Client: The target is a bacterial plasmid stabilization protein: MGVVRKREAARRDLVAHFVYLAEEAGLDTADGFLKSAESTFTDLSLQPYSGTLVVSSLPELQGIRRWRVRDFENWLIFYLPTQNGVSIIRVLHATQDWWSLLSVTD

The starting design is a 72-residue minibinder: MSKPKAIDMLNRVHDFLIEEVNGHLELDEKTKEKLRKSYEVALEAILDGSPLFEKKMIEYFRLIKDVIEASQ

How does it sit?

Consultant: Its first and third helices lie against a helical face of the target. Binder Met9, Val13, Leu17, Ile58 and Phe61 cover a hydrophobic patch around target Val15, Phe18 and Leu27. Binder Lys5, Arg12 and Arg62 form salt bridges with target Asp28, Asp31 and Glu23, respectively. All structures and outcomes here are computed predictions, unverified by experiment.

Client: Call the best design so far the reference. How does E20D with Q72E compare?

Consultant: Predicted binding is unchanged, so the start remains the reference. The shorter Asp20 loses a salt bridge to target Arg11, while Glu72 gains one to target Arg12. The effects may cancel.

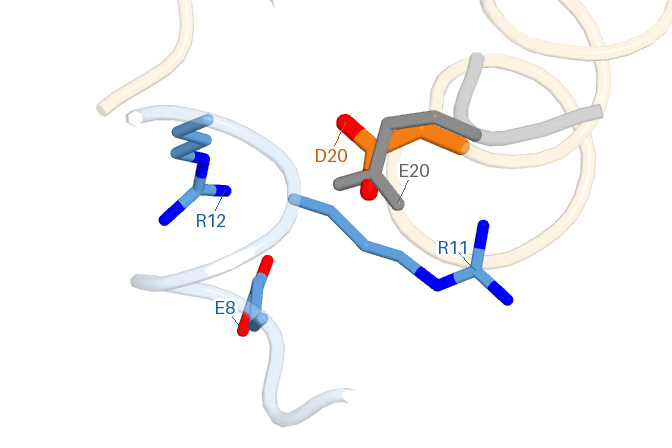
E20D beside target Glu8, Arg11 and Arg12, with the old side chain gray, the new one orange and target residues blue. Throughout, dashed lines are the polar contacts of just the one model drawn; the text follows the consensus of the predictions, so the two can differ.

Client: What about F16Y?

Consultant: It ranks higher and becomes the reference. In the first helix, Phe16 rests against target Leu34. Tyrosine keeps that contact, adds packing against target Leu14 and Glu38, and hydrogen bonds to target Lys6 and Glu38. Its hydroxyl probably suits this boundary between hydrophobic and charged surface.

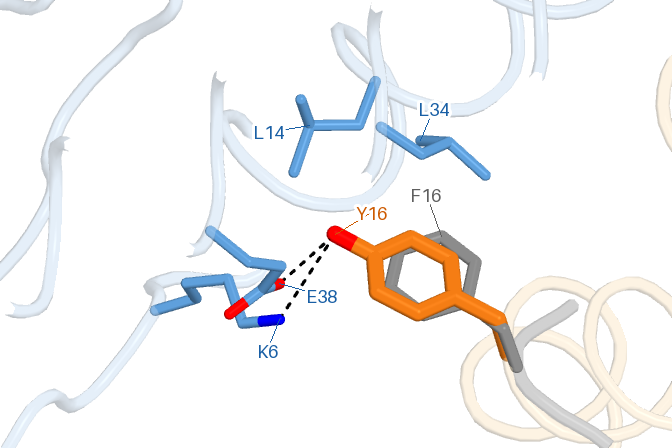
F16Y with target Lys6, Leu14, Leu34 and Glu38.

Client: And L25F with K65M?

Consultant: This mutant scores far below the reference. Lys65, in the third helix, lies across target Val15, Ala16 and Val19, and methionine loses the Val19 contact. Binder loop position 25 makes no lasting target contact either way, though a ring there might disturb the fold. Either substitution could be responsible.

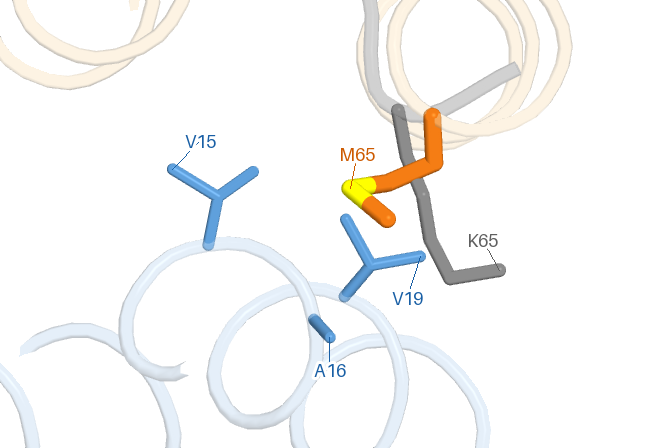
K65M with target Val15, Ala16 and Val19.

Client: How do K5H, R62F and Q72D fare?

Consultant: Together they are expected to hurt greatly. His5 replaces the salt bridge to target Asp28 with a hydrogen bond, and Phe62 touches target Val19 and Glu23 without pairing charges. Asp72 gains a bridge to target Arg12, apparently too little compensation.

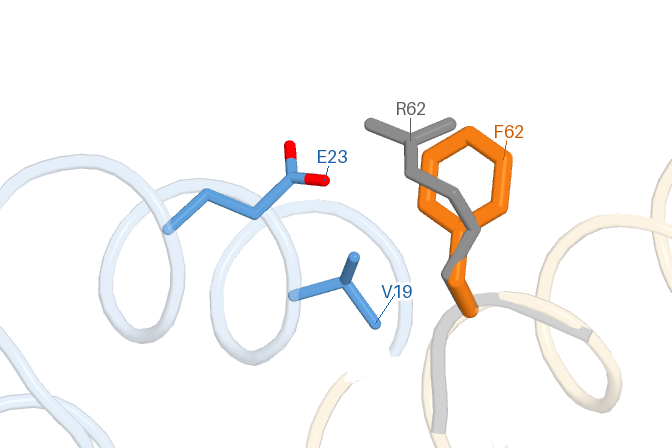
R62F with target Val19 and Glu23.

Client: What happens with I58F and F61Y?

Consultant: Predicted binding is sharply reduced. Both positions keep their partners among target Phe18, Ala22, Glu23 and Leu27, but contacts shift elsewhere: binder Leu17 leaves target Val15, and binder Arg62 leaves target Val19. The extra bulk or polarity may change how the helices settle.

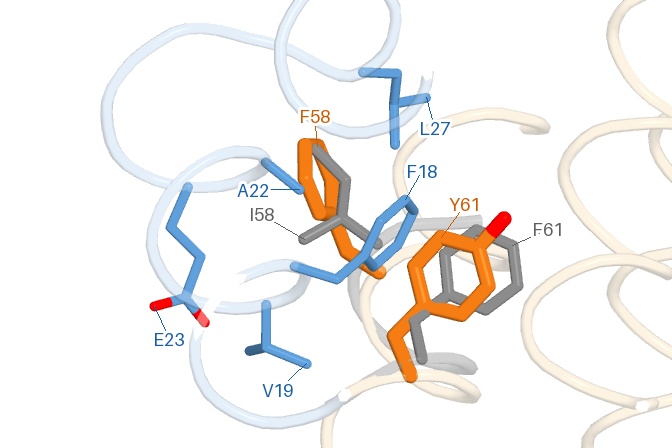
I58F and F61Y with target Phe18, Val19, Ala22, Glu23 and Leu27.

Client: And M1Q, K5Y and I68K?

Consultant: That combination ranks far lower. Gln1 gives up methionine's contact with target Leu27, and Tyr5 trades the bridge to target Asp28 for a hydrogen bond. Lys68 pairs with target Glu8, but loses isoleucine's packing on target Val15 and brings positive charge near target Arg12.

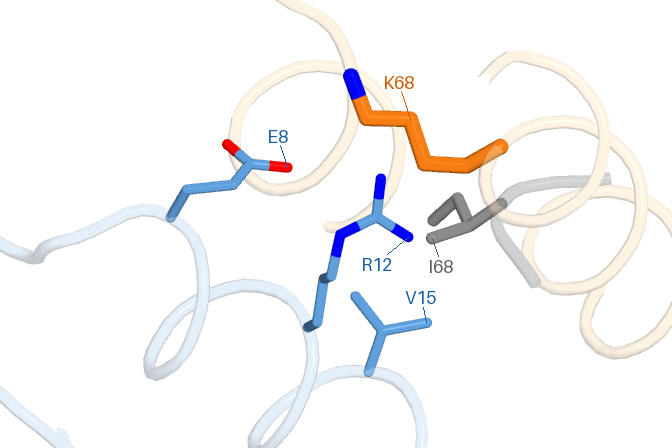
I68K with target Glu8, Arg12 and Val15.

Client: What of M9R, H24K and R62Y?

Consultant: The mutant scores far below the reference. Its placement is too uncertain to describe new contacts. It removes Met9, which lies against target Leu27 and Asp31, and Arg62, the partner of target Glu23, while His24 only grazes target Glu8. The first two losses are plausible causes, but neither is isolated.

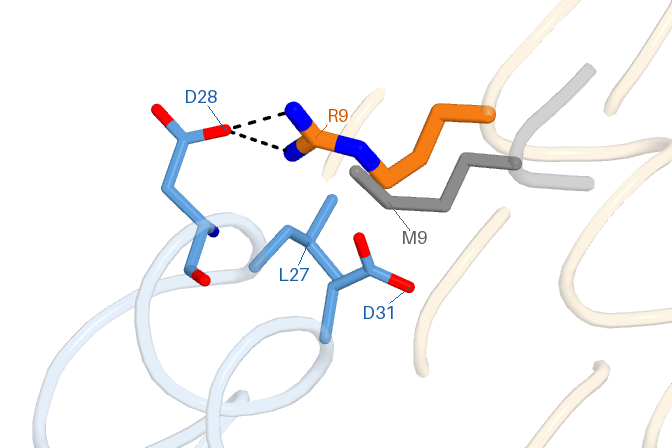
M9R with target Leu27, Asp28 and Asp31.

Client: How about R12H with V13T?

Consultant: The pair is expected to hurt. Binder His12 hardly reaches target Asp31, so arginine's salt bridge is gone. Thr13 still meets target Phe18, but its hydroxyl probably suits that ring less well than valine's methyl group.

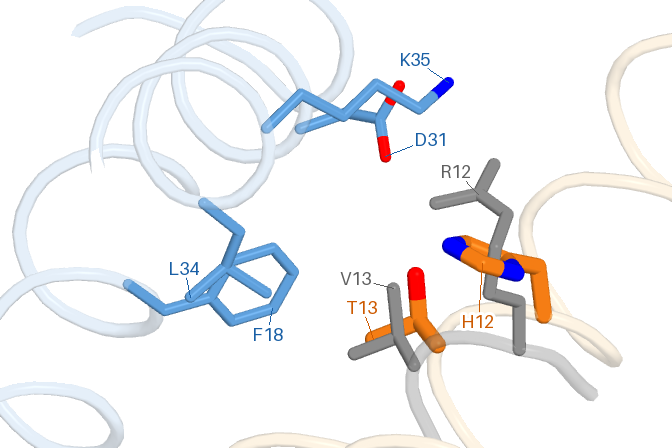
R12H and V13T with target Phe18, Asp31, Leu34 and Lys35.

Client: And E19Q with Q72I?

Consultant: It ranks lower. Gln19 loses only a glancing contact with target Arg11, and Ile72 leans on target Arg12 as glutamine does. The contacts do not explain this result.

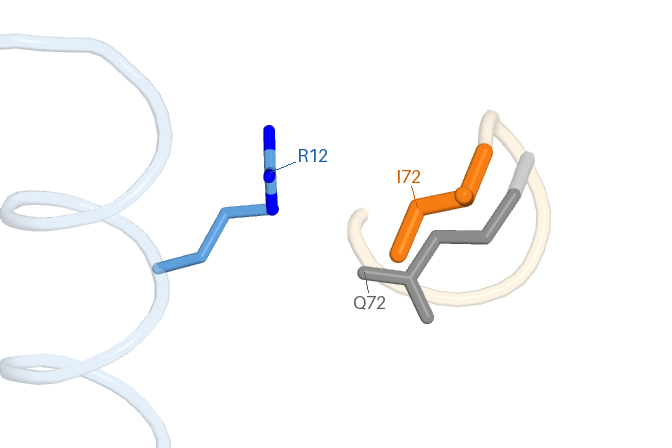
Q72I with target Arg12.

Client: What does M9Y do alone?

Consultant: It greatly reduces predicted binding. Tyrosine keeps methionine's contacts with target Leu27 and Asp31 and adds a hydrogen bond to the Leu27 backbone, but binder Lys5 loses its bridge to target Asp28. The rigid ring may be too bulky here, gaining a bond at a neighbor's expense.

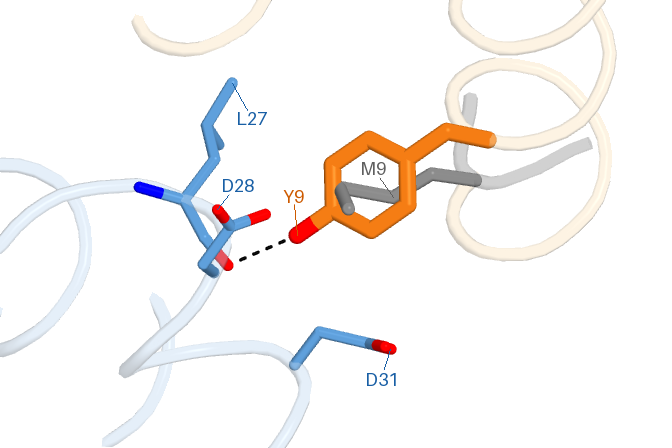
M9Y with target Leu27, Asp28 and Asp31.

Client: And M9I with R12E?

Consultant: Predicted binding is essentially unchanged, and neither is kept. Ile9 loses target Leu27, while binder Glu12 touches target Leu34 and faces target Asp31 with a like charge. Removing arginine's repulsion with target Lys35 may offset the lost bridge, which appears dispensable in this combination.

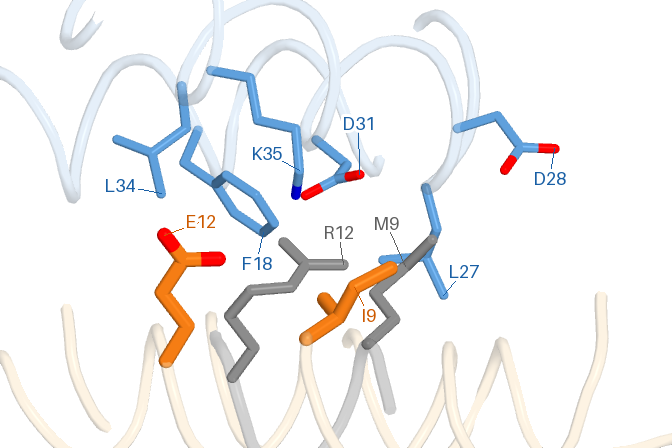
M9I and R12E with target Phe18, Leu27, Asp28, Asp31, Leu34 and Lys35.

Client: What about M9L with E20Q?

Consultant: It ranks level with the reference, which stays. Leu9 holds target Leu27 but loses target Asp31. Gln20 removes a negative charge near target Glu8, hydrogen bonds to target Lys6 and Arg11, and reaches target Val15. A gain there could be masking a loss at binder position 9.

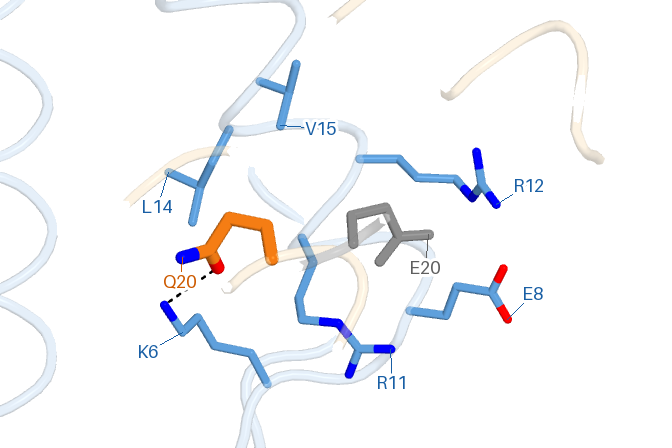
E20Q with target Lys6, Glu8, Arg11 and Val15.

Client: How does I68K fare by itself?

Consultant: It scores below the reference. The new bridge to target Glu8 again comes with lost packing on target Val15, and this time the like charge nearby is target Arg11. An uncharged, hydrophobic side chain seems better suited beside these arginines.

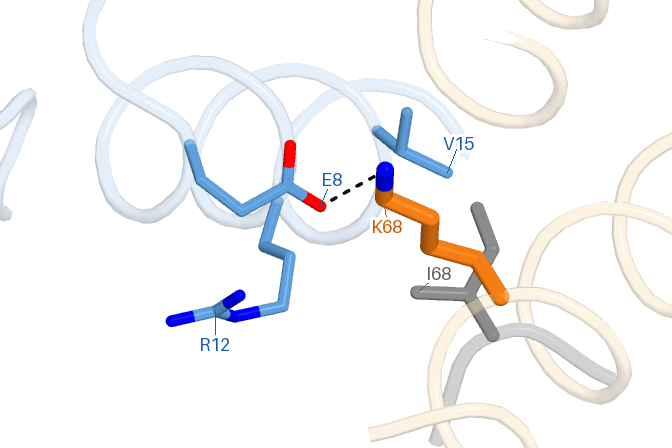
I68K with target Glu8, Arg12 and Val15.

Client: And E20Q, E54Q and E69M together?

Consultant: Predicted binding is improved, and all three join Tyr16 in the reference. Gln20 again bonds to target Lys6 and Arg11, and Gln54 keeps glutamate's contact with target Leu27. Where Glu69 has no stable partner, Met69 lies across target Arg12, Val15 and Ala16. Less repulsion and more packing may both contribute, but the credit cannot be divided.

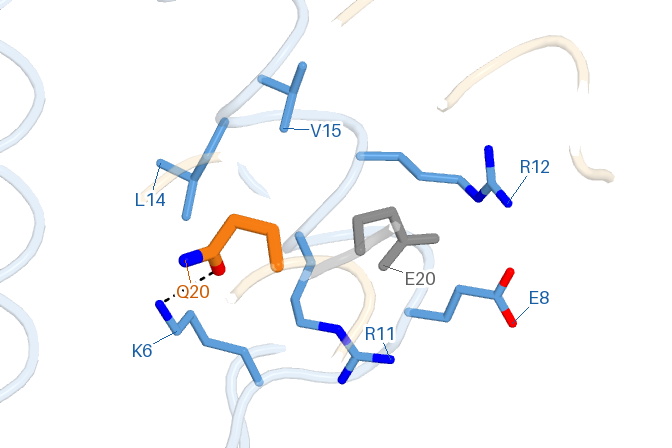
E20Q with target Lys6, Glu8, Arg11 and Val15.

Client: What about H24V with Y60H?

Consultant: This mutant ranks higher and becomes the reference. His24 has no persistent target contact, whereas Val24 nestles against target Glu8 and Arg11. Binder Ile68 also gains target Arg11, though binder Met69 leaves target Val15 and Ala16. Valine's packing is a plausible cause, but His60, which like Tyr60 stays off the target, could act indirectly.

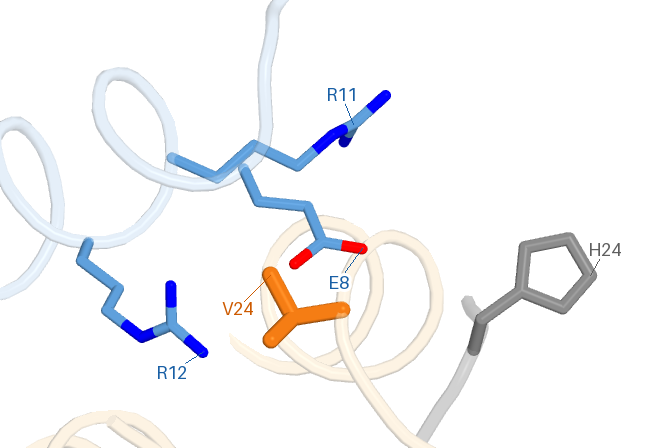
H24V with target Glu8, Arg11 and Arg12, the old binder laid onto the new pose.

Client: And L17V with V24N?

Consultant: They are expected to hurt. Leu17 spans target Val15 and Phe18, while the shorter valine reaches only Val15. Polar Asn24 loses the packing against target Glu8 and Arg11. Either loss could matter.

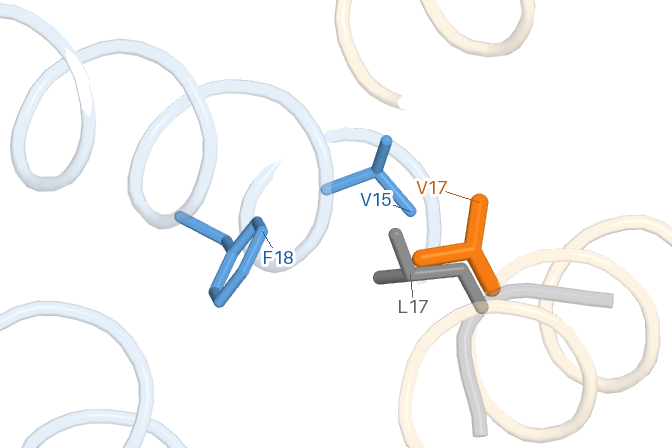
L17V with target Val15 and Phe18.

Client: Which design is best overall?

Consultant: The one carrying F16Y, E20Q, H24V, E54Q, Y60H and E69M. It ranks far higher than the start, with a confidently predicted interface: MSKPKAIDMLNRVHDYLIEQVNGVLELDEKTKEKLRKSYEVALEAILDGSPLFQKKMIEHFRLIKDVIMASQ

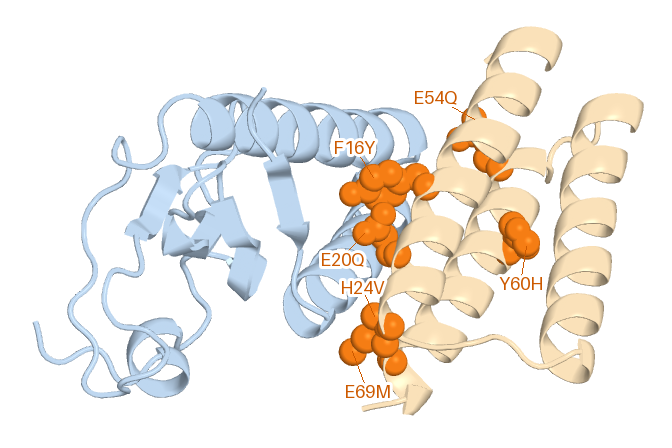
The final complex, with the target pale blue, the binder pale orange and side chains that differ from the start as orange spheres.

Client: So what does this target want from a binder?

Consultant: The predictions favor a closely fitted hydrophobic center, with binder Met9, Val13, Leu17, Ile58, Phe61 and Ile68 covering the surface around target Val15, Phe18 and Leu27. Around it, they favor binder Lys5 and Arg62 opposite target Asp28 and Glu23, and binder Lys65 reaching target Val19. Tyrosine at binder position 16, able to pack and hydrogen bond, is the only gain isolated by a single substitution. Neutral, polar Gln20 and compact Val24 are favored near target Arg11, though only as parts of combinations.

They disfavor tyrosine at binder position 9 and lysine at 68. Less directly, the combined mutants argue against enlarging, shortening or adding polarity to the central side chains, and against giving up the bridges to target Asp28 and Glu23. A new polar bond is no assurance of better predicted binding when it costs existing contacts.